Researcher: The target is a Citrus protein containing a translation elongation factor P/YeiP central domain.

Target sequence: MPGNVIEKSGKMYQVIDAEHKQRGRGGAMMQMELRDIDTGNKVSLRFGTEEAVERVFVEDKSFTCLYTENDTAFVIESETFEQLEVPLDVFGKAGAYLQEGMKVWLQLYDGRALSGSIPKRVACTIKEIHASTKGPTVTPRYRRALLDNGVTVMVPSYLEIGEEIFINPQDDSYIGRAK

Starting minibinder: SPREEALMKIMERMMKKLKEIFEERLKRAPKGEGEREKLKKRLMKTMEETEKRFEKRFLRKLKKQ

In silico complex, binder last:
Amino acid sequence: MPGNVIEKSGKMYQVIDAEHKQRGRGGAMMQMELRDIDTGNKVSLRFGTEEAVERVFVEDKSFTCLYTENDTAFVIESETFEQLEVPLDVFGKAGAYLQEGMKVWLQLYDGRALSGSIPKRVACTIKEIHASTKGPTVTPRYRRALLDNGVTVMVPSYLEIGEEIFINPQDDSYIGRAK
Amino acid sequence: SPREEALMKIMERMMKKLKEIFEERLKRAPKGEGEREKLKKRLMKTMEETEKRFEKRFLRKLKKQ
């Protein structure tokens, strides 16, 4: 149920969480935490266990990012070359790591991108390393580093400016050196 | 204008990426010469349409502040 898209009363929702609840005299109920796809707002709704809810089937397709501009990614499907312009918001916070030439995956409904993902291992270059706020006798294992994409992550203290590293865009975690 | 030059460089990079994707797709194409030629024509048409869309978008950006 979580991660699925459903339709109720002409509105589409992405299921965040669903919980089956027993209520003595009232019978069983399904408590759902939903996200309205058009507004992005969270909504809590309750359904009877026999209440029909239409599941919306979505397509999963892969694309190549050609260009990003402000809050928009221009992508093209690798096999058909169909083009889409998608808001970076569909990638969540990982959208900050999107790069030209990167393969991405989109969940589509009726030609609209509902959500997207990028590779879980992305090569980034360290642009700056921030000074430790601890005294000179303390060597931290990790330091804050500014990447060439503007994201700040924690990296091992032995890394230097200009190094290419792999980052997991889902949680900004350091994976290892790229070379 | 510096802004025009920057936008033209972005378009050049996008067109280069399109050509790379096109060539990669062509490498995976069936080796029959007729089918390969049909694929080439379709990819060239797609590239032309993509370029026109990007030109229109870039012209719109040049007209903004």
């Amino acid at each position: 149920m979580p991660g699925n898209v459903i339709e109720k009363s002409g509105k589409m929702y992405q299921v965040i969480d669903a919980e089956h609840k027993q209520r003595g005299r009232g019978g069983a109920m399904m408590q759902m935490e939903l996200r309205d796809i058009d507004t992005g707002n969270k909504v809590s709704l309750r359904f009877g266990t026999e209440e029909a809810v239409e599941r919306v089937f979505v397509e999963d397709k892969s694309f190549t990012c050609l260009y990003t501009e402000n809050d928009t990614a221009f992508v093209i499907e690798s096999e058909t070359f169909e083009q889409l312009e998608v808001p970076l918001d569909v990638f969540g916070k990982a959208g900050a790591y999107l790069q030209e030439g990167m393969k991405v995956w989109l969940q589509l409904y009726d030609g609209r991108a509902l959500s997207g993902s990028i590779p879980k291992r992305v090569a980034c270059t360290i642009k700056e390393i921030h000074a430790s706020t601890k005294g000179p006798t303390v060597t931290p294992r990790y330091r804050r580093a500014l990447l060439d994409n503007g994201v700040t992550v924690m990296v091992p203290s032995y890394l230097e400016i200009g190094e290419e590293i792999f980052i997991n865009p889902q949680d900004d975690s350091y994976i290892g050196r790229a070379k | 204008s510096p802004r025009e030059e920057a936008l033209m460089k972005i378009m050049e990079r996008m067109m280069k990426k399109l050509k790379e994707i096109f060539e990669e797709r062509l490498k995976r194409a069936p080796k029959g010469e007729g089918e390969r030629e049909k694929l080439k024509k379709r990819l060239m048409k797609t590239m032309e349409e993509t370029e026109k869309r990007f030109e229109k978008r870039f012209l719109r950006k040049l007209k903004k502040q």

Modeller: Every structure and outcome here comes from computer prediction, with nothing measured in a laboratory.

Researcher: What happens with K to F at position 61, in the binder's second helix?

Modeller: The starting design has no reliable placement on the target, so K61 has no known partner. The change is disfavored by the calculation. The mutant's placement is also uncertain, leaving no contacts to explain why.

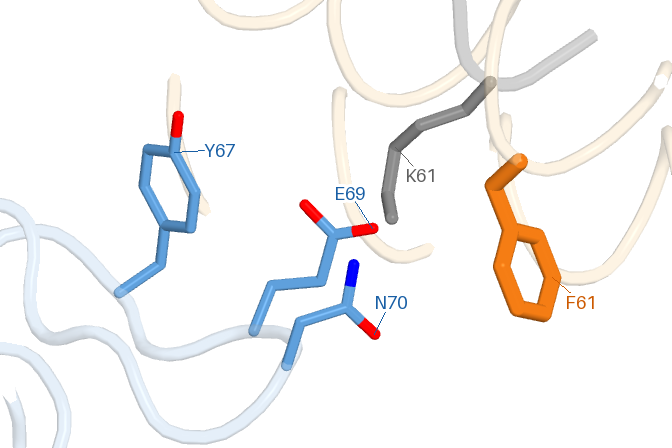
K to F at position 61 near target Y67, E69 and N70, with the old side chain gray, the new one orange and target residues blue. The close-ups each come from a single predicted structure, whose polar contacts are dashed; a bond that most other predictions lack is treated as absent in the text.

Researcher: From the start again, what about L to A at position 18, in the first helix, with R to K at position 57?

Modeller: Neither original residue has a dependable contact. The pair is predicted to be deleterious and is dropped. The binder still finds no clear position, and the two effects cannot be separated.

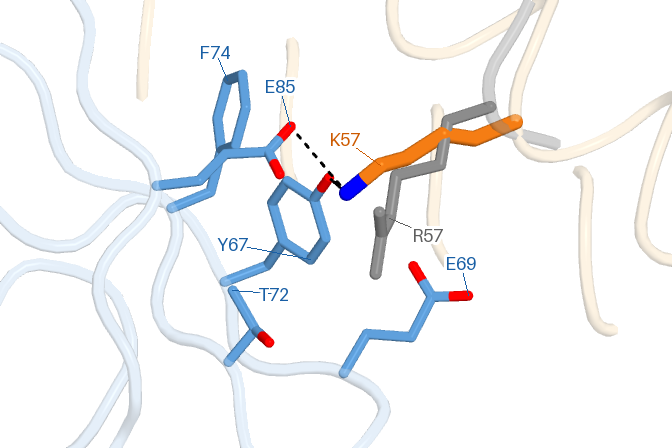
R to K at position 57, with target Y67, E69 and F74.

Researcher: And L to F at position 43, in the second helix?

Modeller: L43 likewise has no established partner. The modelled interaction gets stronger, and this mutant becomes the running best. The binder now takes a defined position, with F43 against target F81. A broad aromatic ring probably covers that hydrophobic side chain better than leucine can.

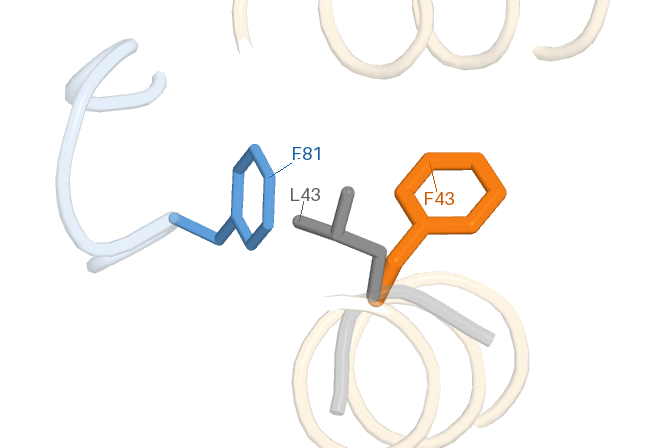
L to F at position 43, beside target F81.

Researcher: Suppose we add L to V at position 18, R to K at 25, R to H at 28 and K to S at 61.

Modeller: L18 rests on target L66 and I76. R25 lies against target E79 and F81, with a salt bridge to E79 and a hydrogen bond to its backbone. R28 also pairs with E79, and K61 with target E69. The set is predicted to destabilize the complex and is discarded. The placement becomes uncertain. Shorter side chains may fail to reach these partners, but no single change can be blamed.

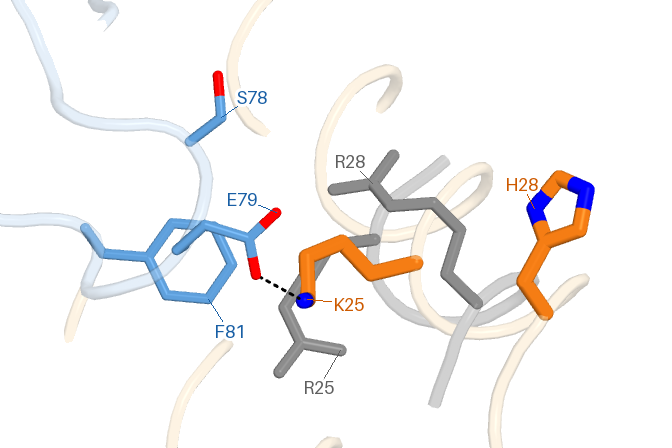
R to K at position 25 and R to H at 28, with target S78, E79 and F81.

Researcher: How about I to L at position 10 with G to R at 34?

Modeller: Neither I10, in the first helix, nor G34, in the second, touches the target consistently. The calculation favors the pair, and both join the running best. L10 meets target Y67, while R34 has no lasting contact. Leucine's shape may suit the ring, and replacing glycine may steady the helix, so the credit cannot be assigned.

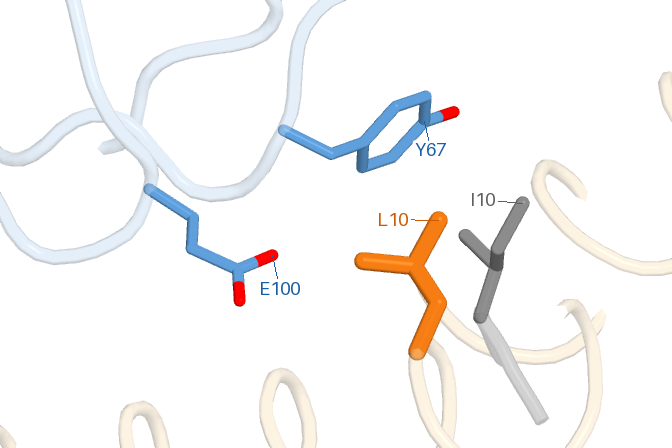
I to L at position 10, with target Y67 and E100.

Researcher: What does R to Y at position 13 do?

Modeller: R13, in the first helix, forms a salt bridge with target E100. The modelled interaction gets weaker, so arginine stays. Tyrosine lies against target E100 and G101 and hydrogen-bonds to the E100 backbone. Binder R42 and T46 gain contacts too, while I21 leaves target S78. The additions apparently do not make up for the lost charge pair.

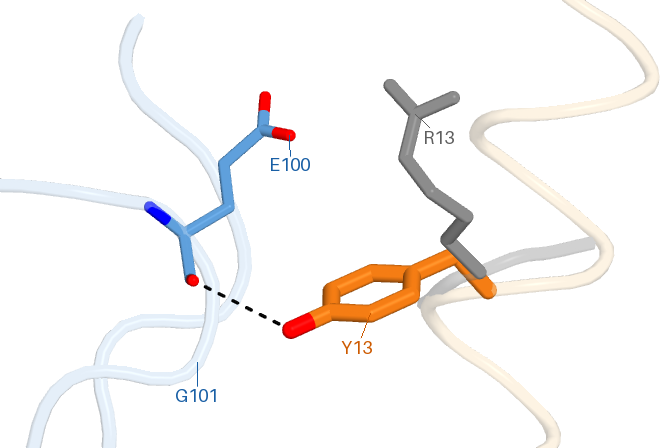
R to Y at position 13, with target E100 and G101.

Researcher: And R to A at position 57?

Modeller: R57 makes a salt bridge with target E69 and leans on F74. The change is predicted to be neutral, and the running best stands. Alanine still touches E69, but the salt bridges from both binder positions 57 and 61 disappear. These pairs seem to contribute little, perhaps because water competes for exposed charges.

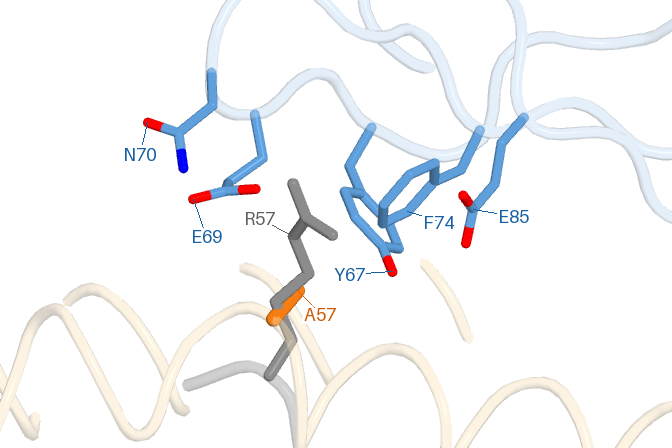
R to A at position 57, with target Y67, E69 and F74.

Researcher: Take L to H at position 10, R to I at 13, R to L at 28 and F to Y at 43.

Modeller: The original residues meet target Y67, E100, E79 and F81, respectively. This mutant is strongly disfavored by the calculation and is dropped. It has no reliable placement. Removing salt bridges while making hydrophobic contacts more polar is a plausible cause, though the individual costs are unknown.

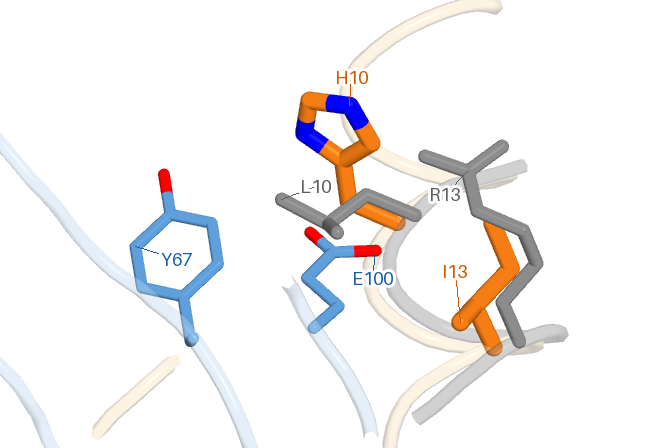
L to H at position 10 and R to I at 13, with target Y67 and E100.

Researcher: What about L to Y at position 18?

Modeller: L18 sits against target L66 and I76. Tyrosine is predicted to be deleterious, so leucine remains. The ring touches target I76 and F81 but not L66. Binder R42 gains target T80, while I21 and R53 lose target S78 and F74. The bulkier side chain probably fits this nonpolar patch poorly and shifts the helices.

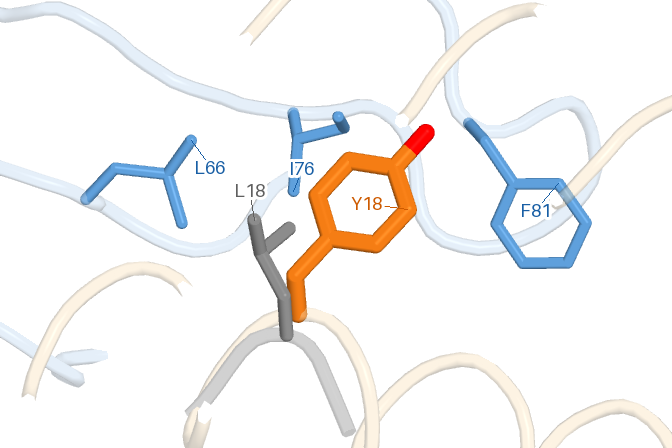
L to Y at position 18, with target L66, I76 and F81.

Researcher: And R to D at position 42 with R to P at 57?

Modeller: R42, in the second helix, lies on target F81, and R57 contacts target E69 and F74. Together the changes are predicted to destabilize the complex, and neither is kept. The binder's position becomes unclear. Proline may disrupt the helix, since it lacks a backbone amide hydrogen, but aspartate could also contribute.

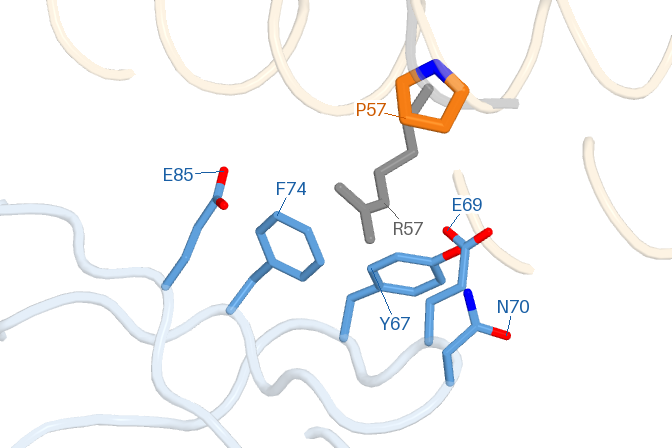
R to P at position 57, with target Y67, E69 and F74.

Researcher: How does K to R at position 61 fare?

Modeller: K61 pairs with target E69. The modelled interaction is essentially unchanged, so lysine stays. Arginine only grazes E69, while binder R42 gains contact with target T80, including a hydrogen bond to its backbone. This again suggests that the salt bridge from position 61 is dispensable.

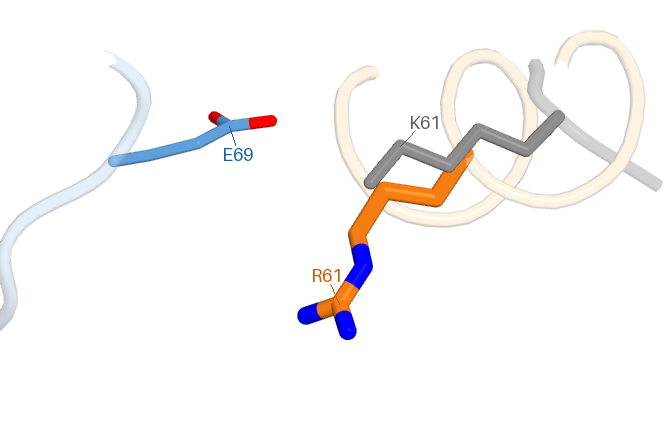
K to R at position 61, with target E69.

Researcher: What about R to E at position 57?

Modeller: The arginine bridges to target E69 and touches F74. The calculation disfavors glutamate, which is not kept, and the mutant has no dependable placement. Since alanine is tolerated here, repulsion from E69 is a likelier cause than the missing salt bridge.

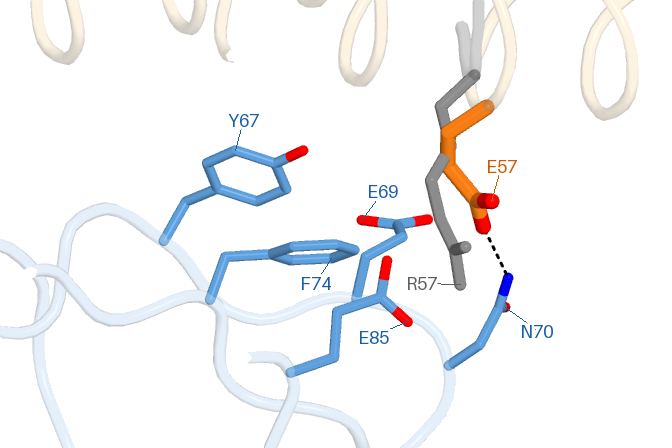
R to E at position 57, with target Y67, E69 and F74.

Researcher: And F to R at position 43?

Modeller: F43 rests on target F81. The modelled interaction weakens, and phenylalanine stays. R43 has no persistent target contact, although binder R42 gains a hydrogen bond to the backbone of target T80. A flexible, charged side chain seems a poor substitute for ring-to-ring packing.

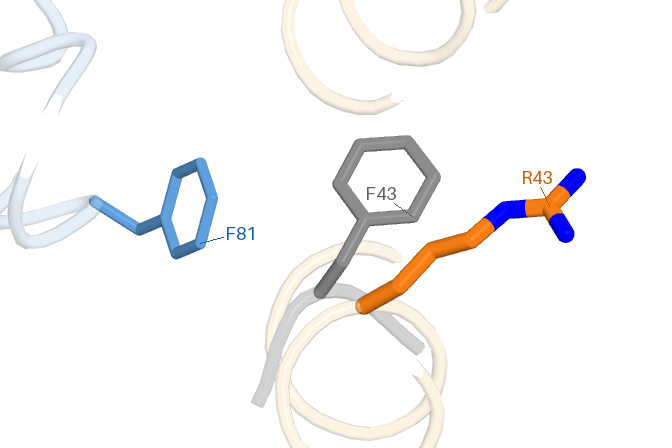
F to R at position 43, beside target F81.

Researcher: What happens with R to D at position 25?

Modeller: R25, in the first helix, binds both the side chain and backbone of target E79 and lies against F81. The change is predicted to be highly deleterious and is discarded. No clear placement survives. Aspartate is short, cannot donate the hydrogen bond and probably repels E79.

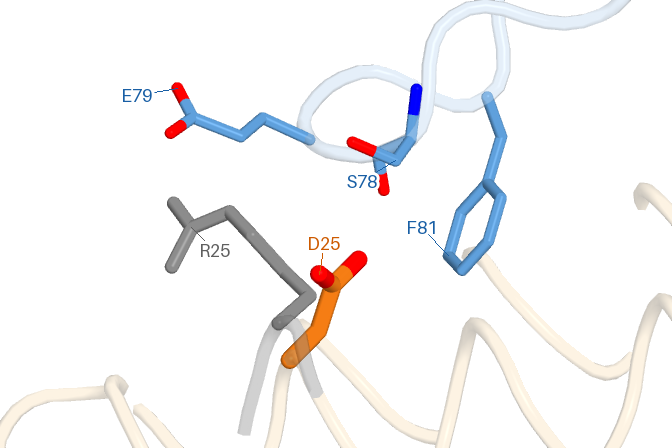
R to D at position 25, with target S78, E79 and F81.

Researcher: How about K to I at position 17?

Modeller: K17, also in the first helix, touches target T64 and G101. Isoleucine is predicted to stabilize the complex and enters the running best. It contacts target L66, E100 and G101, while binder R53 loses its contact with target F74 and its salt bridge to E85. The lysine has no salt bridge to give up, so a nonpolar side chain reaching L66 is probably a better use of the site.

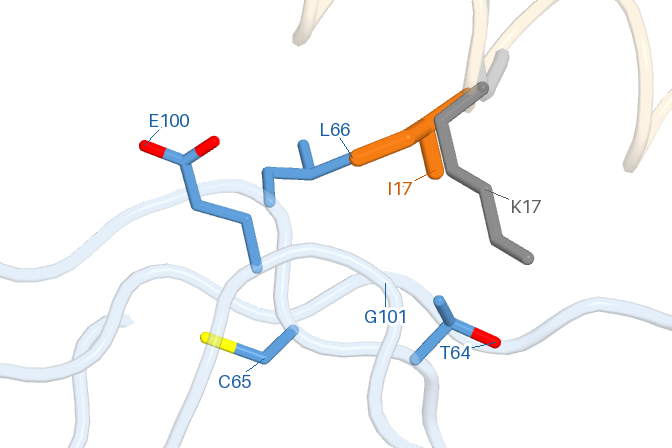
K to I at position 17, with target T64, L66, E100 and G101.

Researcher: And R to E at position 42?

Modeller: R42 lies against target F81. The predicted effect is neutral, so the running best keeps arginine. Glutamate also touches F81, suggesting that the side chain's hydrocarbon stem matters more than its charge. Elsewhere, binder F58 gains target Y67 and E69, and I21 loses F81.

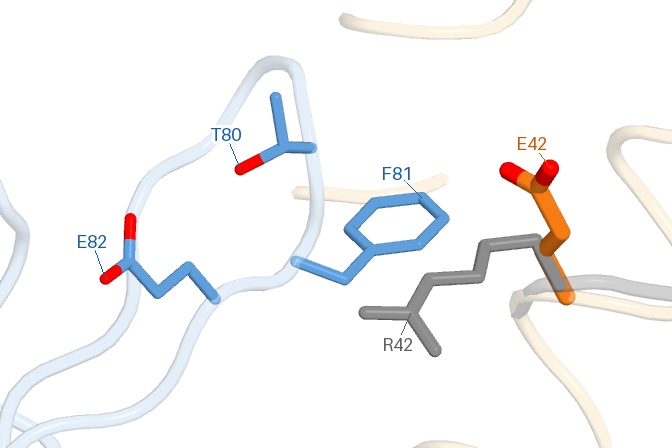
R to E at position 42, with target T80, F81 and E82.

Researcher: What does M to V at position 14 do?

Modeller: M14, in the first helix, covers target L66 and Y67. The change is predicted to be beneficial and is carried forward. Valine keeps both partners. Binder T46 now touches target Q83 and hydrogen-bonds to the F81 backbone, and binder R53 hydrogen-bonds to target Y67. Contacts from binder I17, R57 and K61 to target G101, F74 and E69, respectively, are lost. The smaller side chain may let the helices settle differently against the target's strands.

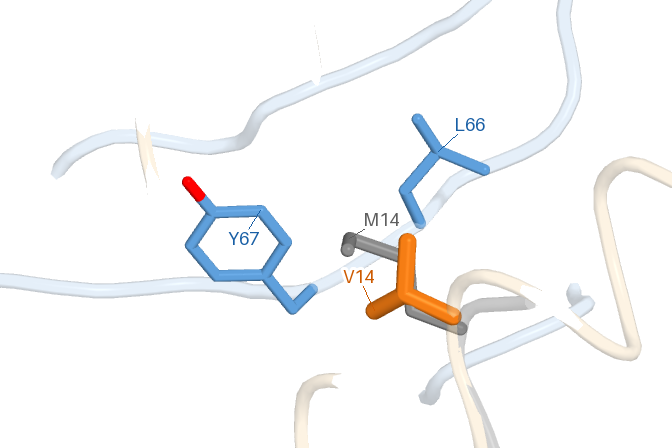
M to V at position 14, with target L66 and Y67.

Researcher: What about I to V at position 21, M to E at 44, R to K at 57 and K to L at 61?

Modeller: I21, in the first helix, touches target T64, S78 and F81, and R57 pairs with target E69. M44 and K61 have no consistent contact. The modelled interaction gets stronger, making this the running best. V21 keeps T64 and F81, and K57 keeps the salt bridge while reaching target Y67. E44 and L61 stay out of steady contact. Binder I17 regains target G101, and the T46 backbone hydrogen-bonds to target Q83. The fit may be closer, but no one change can be credited.

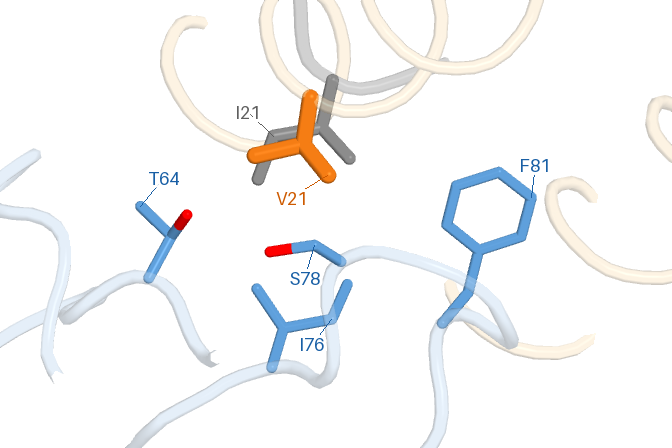
I to V at position 21, with target T64, I76, S78 and F81.

Researcher: Which design is best overall?

Modeller: That last mutant, which the calculation favors far above the start and places on the target with confidence.

Final sequence: SPREEALMKLMERVMKILKEVFEERLKRAPKGEREREKLKKRFEKTMEETEKRFEKKFLRLLKKQ

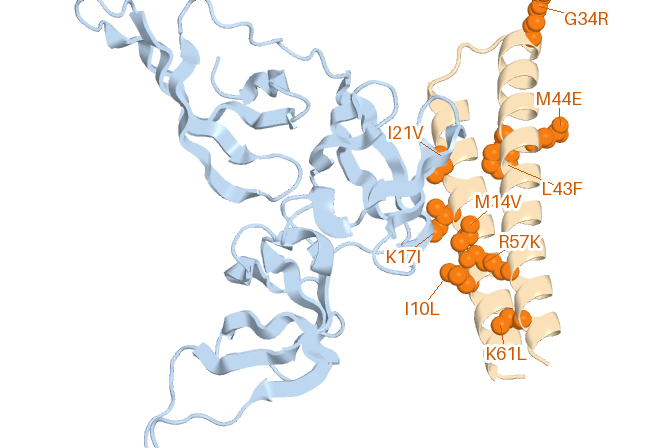
The whole final complex, with the target pale blue, the binder pale orange and side chains that differ from the start as orange spheres.

Researcher: What does this target want from a binder?

Modeller: The predictions favor nonpolar cover for two patches. Target F81 is surrounded by binder V21, F22, L39, R42 and F43, with phenylalanine preferred over leucine or arginine at 43. Target L66, Y67 and I76 are covered by binder L10, V14, I17, L18 and F54. Aliphatic side chains suit the first helix here: valine over methionine at 14, isoleucine over lysine at 17 and leucine over tyrosine at 18.

Around these patches, the predictions favor arginine at binder position 25, facing target E79, and at 13, facing E100. Binder R28 also pairs with E79, and T46, T50 and R53 hydrogen-bond to target Q83, though none of these is changed alone. Positive charge seems optional at 42, 57 and 61. The predictions argue against acidic residues at 25 or 57, against bulky rings at 13 or 18, and, less certainly, against proline within the second helix.